Q: What is the target, and where is its site?

A: It is the protein component of ribonuclease P from Microbacteriaceae, part of the enzyme that trims precursor tRNA. The modelled site spans two helices, an adjoining loop and the amino terminus. All structures and outcomes here are computed with a structural model, so they are plausible but unconfirmed by measurement.

Q: Here is the target sequence: MLDRAHRLALPTDFRRIIRRGTKQTSSLVVAYAAPSDRGLSRFGMVTSKAVGNAPTRNRVRRQLRAIAWEVKDNYSADFVIRALPAAAQSSWEELHTDVLRAIRTLGEQLQ

The binder is a nanobody, numbered sequentially rather than by an antibody scheme, and it starts as: QVQLQESGGGLVQAGGSLRLSCAASGSIASINATGWYRQAPGKEREFVAAINKKGSTSYADSVKGRFTISRDNAKNTVYLQMNSLKPEDTAVYYCAVLLFSRGVKRYWGQGTQVTVSS

Here is the predicted structure of the unmutated complex.
């Protein structure tokens, strides 16, 4: 589970990253990233009602946090991961692969 | 090209303990994280625990306080100490590694059976 140091909490941080960050879109997620000078990465997960009911949104959010944990130490950037409706219907393996590819692509672009 | 060998599974009574081992060989320098997953019959594979390259650990809520993941870098082996085992822990346990370099790739072990009798 992502600890607090690796989590975005402030709505202004989410808006800044979505508005001004670089973007990577797949069939399962839209990922955004912006550079950070904190020396570590932070992640925010967005699950709208289009993804499903509350239990479904919570499951998808937990999956995204678990994936982010695996790579939390690989970059120094702020990420927002927005689940698309298809993420709720995907297998864990499909979601895992898609999200990690998006994070790697964004991280390489910020270098 | 990472090969994983799990061991340590078996049959144990509820309340007992087991220690699983996952030995990695091959091109192991790029391993970013090592985790344990489990799959019970008719269920999806689920996350159990992981340890990353810097030694940070993560656990599923269902195993927190009962399971401990650790790593021996000299042996390239990750361990899962499973205490206070319950019948619902019965599953095939898989070790998996994440390589996070130019390509994102996950390698799975062959699995080891854990059976907890009541």

What does S101D/R102G/V104I do in CDR3?

A: This variant ranks lower than the start, which serves as the reference until something outranks it. The mutations make the loop more negative and enlarge a hydrophobic side chain. Neither design has a reliable placement on the target, so contacts cannot explain the difference.

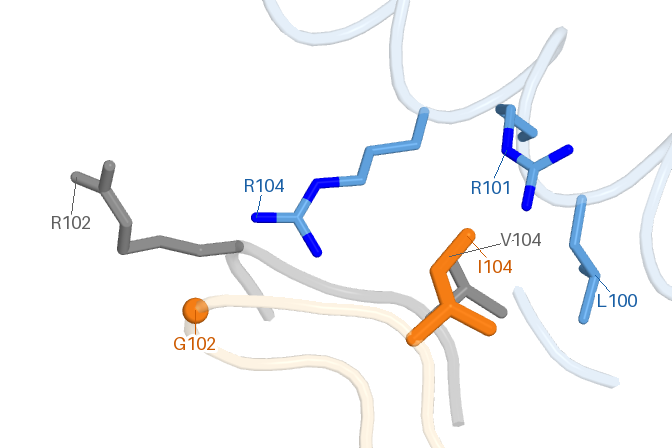
V104I and R102G, with old side chains in gray, new ones in orange, and target Leu100, Arg101 and Arg104 in blue. Only one of the repeated predictions is pictured each time, with dashes for its possible hydrogen bonds; some don't hold up in repeat predictions, and the text doesn't count them.

Q: What about S58P in CDR2?

A: Predicted affinity decreases. Proline removes a hydroxyl and restricts the backbone, which may strain this stretch, but the binding geometry remains uncertain.

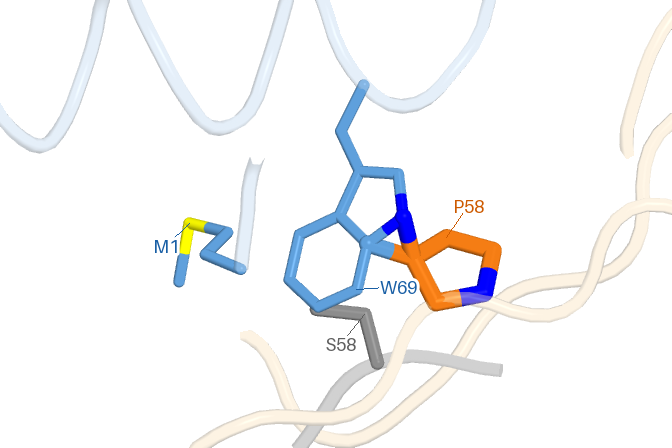
S58P with target Met1 and Trp69.

Q: How does N52V/R102Y fare?

A: It is a poorer predicted binder. CDR2 trades a polar amide for a branched hydrocarbon, and CDR3 trades a positive charge for an aromatic ring. Their effects cannot be separated.

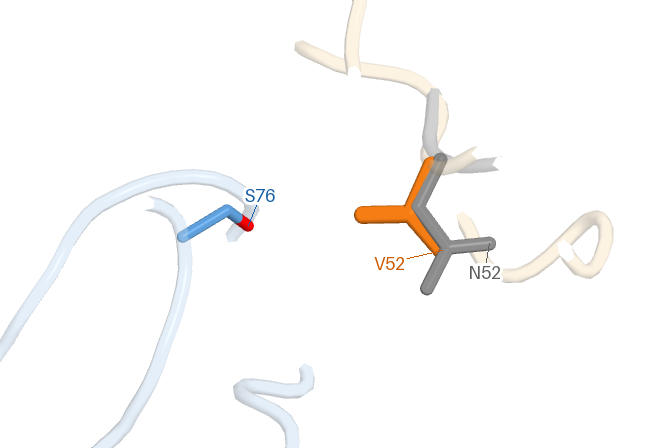
N52V near target Ser76, with the old binder laid onto the new pose.

Q: And T57S/S101L?

A: The pair is computed to be unfavorable. It removes a methyl group in CDR2 and puts a larger, hydrophobic side chain in CDR3, with no dependable contacts to show why that hurts.

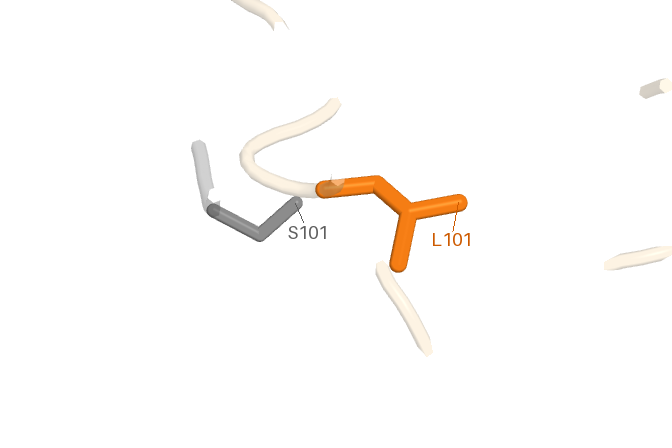
S101L, with no target residue close enough to draw.

Q: What happens with S56R?

A: This variant is expected to be a weaker binder. A long, positive side chain replaces a small hydroxyl-bearing one in CDR2, and the nanobody still has no settled position.

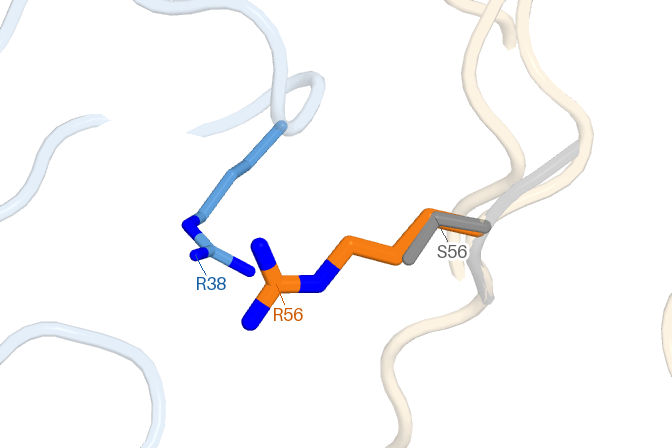
S56R near target Arg38, with the old binder laid onto the new pose.

Q: What does N52G/S101G do?

A: It ranks lower. Both CDR2 and CDR3 lose a polar side chain. The glycines may loosen the loops, though no trustworthy interface is available to support that inference.

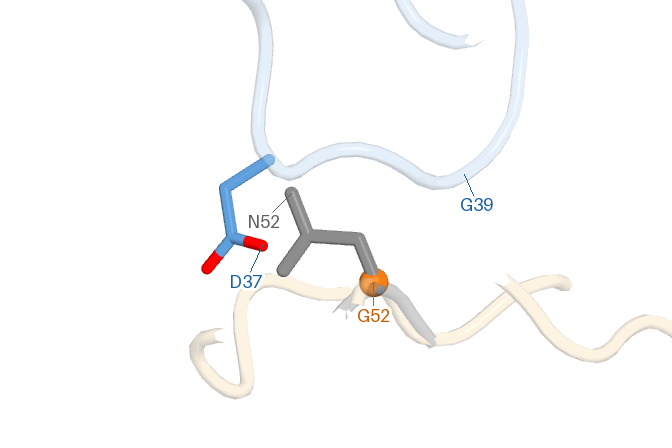
N52G near target Asp37 and Gly39, with the old binder superimposed on the new pose.

Q: And N52K?

A: Predicted affinity decreases. This mutation isolates position 52 and suggests that its short, neutral amide suits CDR2 better than a long, charged lysine. The contacts remain unresolved.

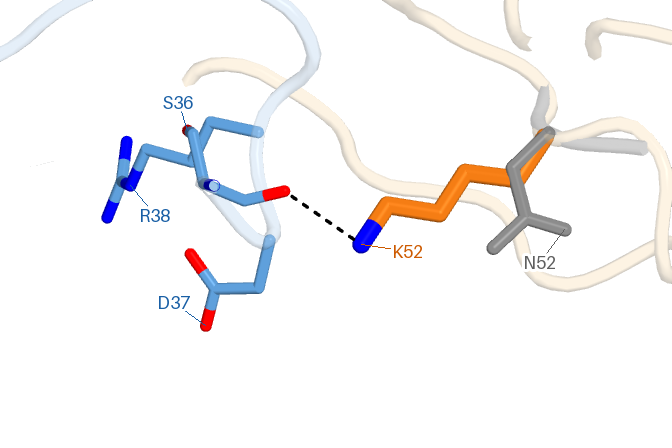
N52K near target Ser36, Asp37 and Arg38, with the old binder laid onto the new pose.

Q: How about I51L/L98W?

A: The result is a poorer predicted binder. A CDR2 side chain changes its branching, and a large ring enters the base of CDR3. Crowding is possible, but the placement is too doubtful to tell.

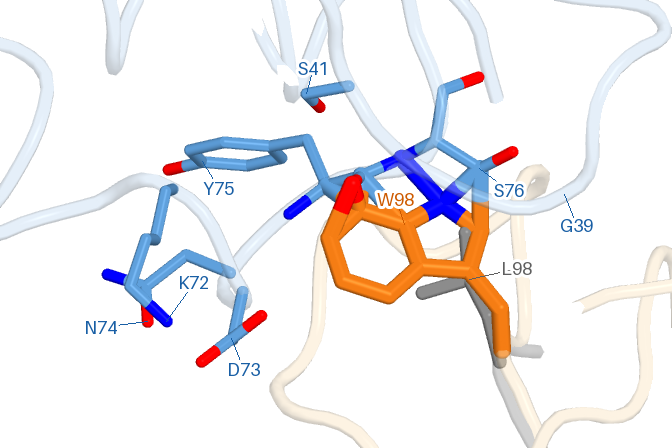
L98W near target Lys72, Asp73, Asn74 and Tyr75, with the old binder superimposed on the new pose.

Q: What comes of N52L/S58Y/R106A?

A: Together they are computed to be unfavorable. CDR2 becomes bulkier and more hydrophobic, while CDR3 loses a positive charge. No clear binding mode emerges to explain the result.

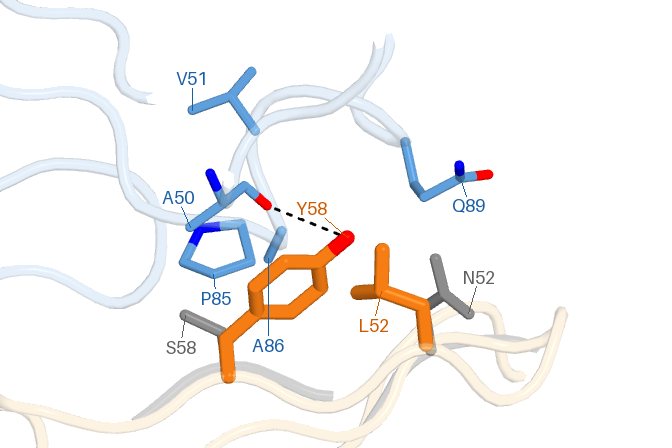
N52L and S58Y near target Ala50, Val51, Pro85, Ala86 and Gln89, with the old binder laid onto the new pose.

Q: What about S101L alone?

A: It ranks lower, so the start remains the reference. Leucine appears to suit this CDR3 position less well than serine, although there are no reliable contacts to compare.

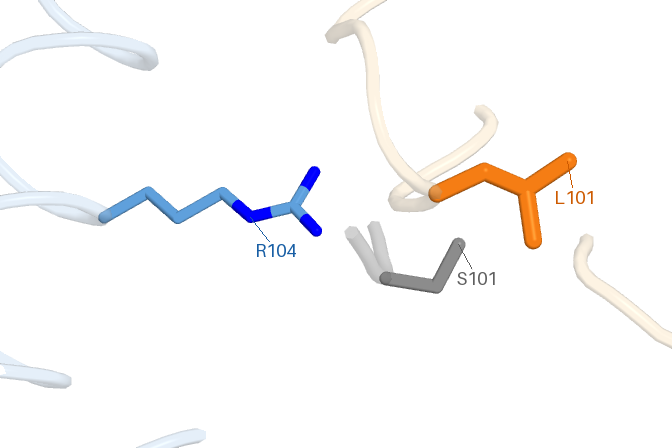
S101L with target Arg104.

Q: What does G103T do?

A: Predicted affinity increases, and this variant becomes the reference. The nanobody now has a defined pose, with the backbone of its Ser101 and Arg102 hydrogen bonding to target Arg104. Thr103 itself makes no consistent contact with the target. Replacing a flexible glycine may instead help by narrowing the shapes CDR3 can adopt.

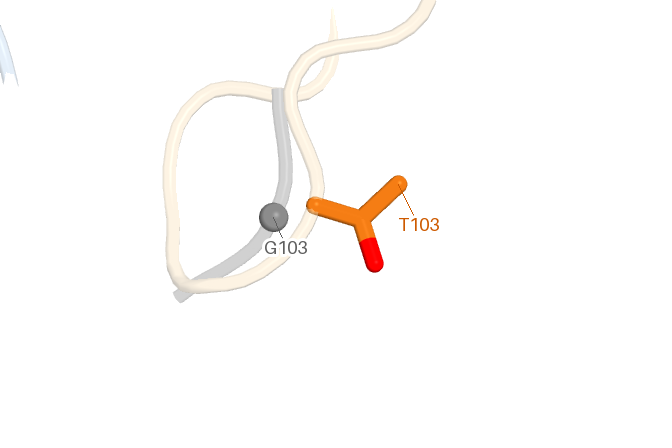
G103T, with no target residue close enough to draw.

Q: And S101D on that background?

A: It is expected to be a stronger binder, and Asp101 is carried forward with Thr103. The backbone hydrogen bond to target Arg104 is present before and after, so contacts alone do not explain the gain. A negative charge may be welcome near that arginine. The same mutation ranks lower when combined with R102G/V104I on the starting sequence, which shows how little a group's result says about one member.

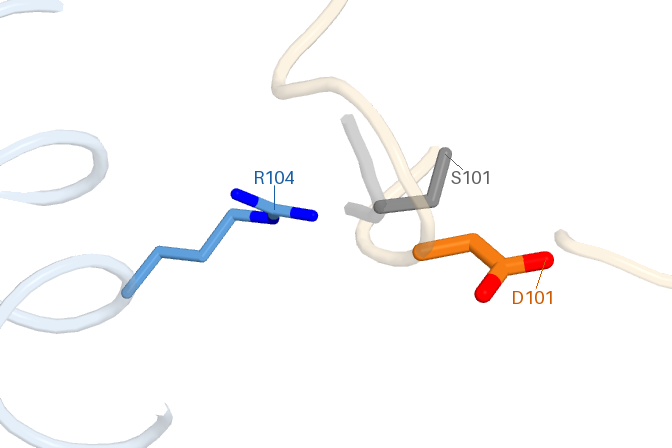
S101D with target Arg104.

Q: How does A33T/R102K fare?

A: It is a far better predicted binder and becomes the reference. In CDR1, Ala33 only grazes target Glu70, whereas Thr33 rests against it and hydrogen bonds to its backbone. In CDR3, position 102 gives up its backbone hydrogen bond to target Arg104 and keeps only a glancing contact. Elsewhere, binder Ser56 gains a hydrogen bond to target Asp73.

Threonine offers both a hydroxyl for bonding and a methyl for packing, which makes it a plausible contributor, but neither mutation is assessed alone.

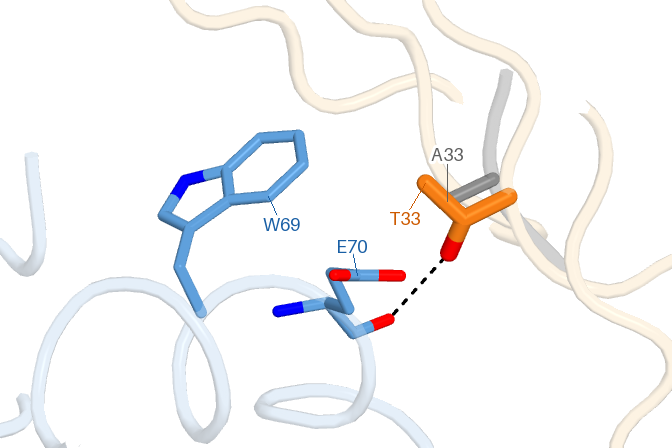
A33T with target Trp69 and Glu70.

Q: What about A29S?

A: Predicted affinity is essentially unchanged, and the reference keeps Ala29. Neither side chain at this CDR1 position engages the target steadily, so the added hydroxyl probably has no partner there.

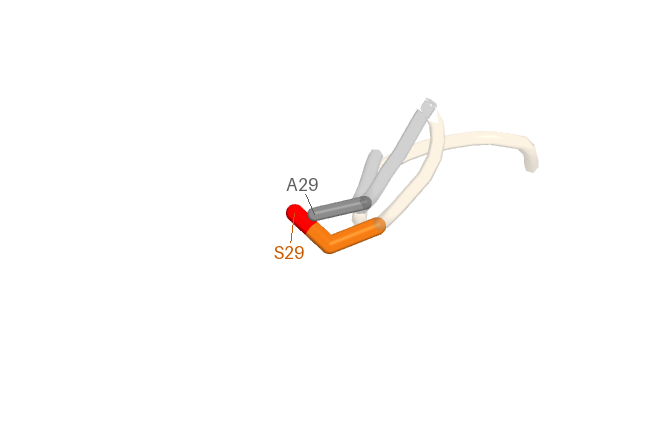
A29S, with no target residue close enough to draw.

Q: What happens with D101W?

A: This variant is expected to be a much weaker binder, so Asp101 stays. The reference bonds to target Arg104 through the backbone at this position, but with tryptophan the nanobody no longer has a dependable pose. The large ring may prevent CDR3 from lying against the helix, consistent with leucine's poor showing here. Losing the negative charge could also contribute.

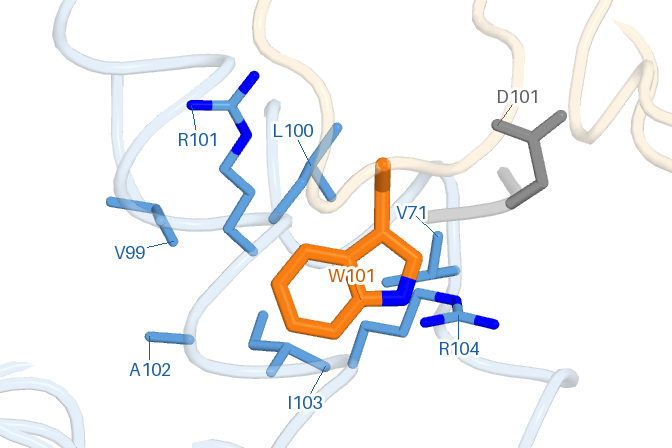
D101W laid onto the earlier design's pose, near target Val71, Leu100, Arg101, Ile103 and Arg104.

Q: And K54Y/S58A/D101G?

A: The combination is computed to be favorable and becomes the reference. In CDR2, Lys54 lies against target Asp73, while the broader Tyr54 also covers Asn74. Binder Ser58 hydrogen bonds to the backbone of target Met1 and touches Trp69; Ala58 loses that bond but nestles against both of these hydrophobic residues.

In CDR3, Gly101 retains the bond to target Arg104, which needs no side chain from the binder. Binder Lys102 gains a backbone hydrogen bond to the same arginine, and binder Val104 now packs against it. Meanwhile, binder Asn52 loses its contact with target Trp69. Glycine may let CDR3 settle closer, but no single mutation can take the credit.

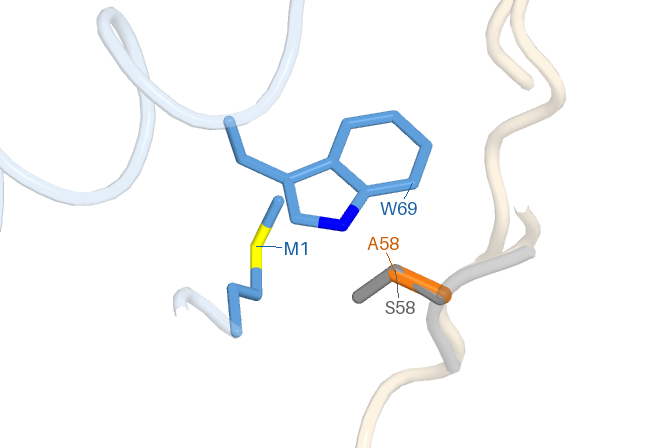
S58A with target Met1 and Trp69.

Q: Which design is best overall?

A: That last variant, which carries A33T/K54Y/S58A/S101G/R102K/G103T relative to the start. It ranks far higher than the start, and its interface is predicted with confidence.

Its sequence is: QVQLQESGGGLVQAGGSLRLSCAASGSIASINTTGWYRQAPGKEREFVAAINKYGSTAYADSVKGRFTISRDNAKNTVYLQMNSLKPEDTAVYYCAVLLFGKTVKRYWGQGTQVTVSS

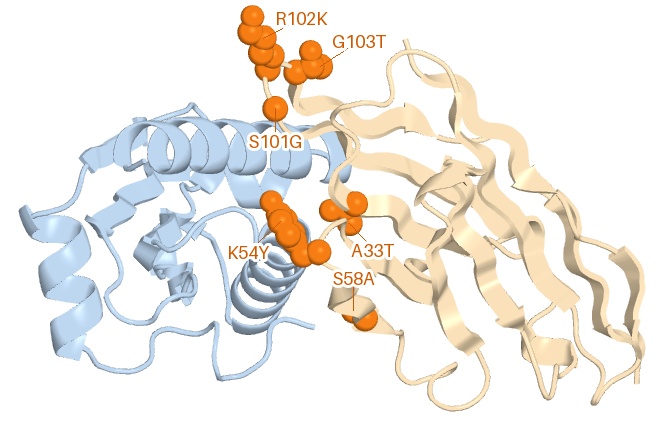
The whole final complex, with the target in pale blue, the binder in pale orange and side chains that differ from the start as orange spheres.

Q: What does this target want from a binder?

A: The predictions favor short polar side chains facing the target's stretch from Glu70 to Asn74. Binder Asn32 and Thr33 hydrogen bond to the backbone of target Glu70, and Asn32 also reaches Asn74. Binder Asn52 and Ser56 bond to target Asp73, with Ser56 also engaging Lys72 and the binder's Tyr54 ring lying alongside.

Hydrophobic packing flanks these bonds. Binder Phe47 and the small Ala50 and Ala58 cover the patch formed by target Met1 and Trp69. Binder Leu98, Phe100 and Val104 gather around target Leu100, with Phe100 also reaching Val71 and Tyr75. The binder's positive Arg106 forms salt bridges with target Glu70 and Glu93 and a hydrogen bond to His96. Most of these roles are read from the modelled interface rather than from isolated mutations.

In CDR3, the predictions favor threonine over glycine at 103, and a compact residue at 101 that leaves the backbone free to meet target Arg104. They disfavor leucine or tryptophan at 101, proline at 58, arginine at 56 and lysine at 52. Every other replacement of Asn52 also ranks lower, though only in combination with further mutations.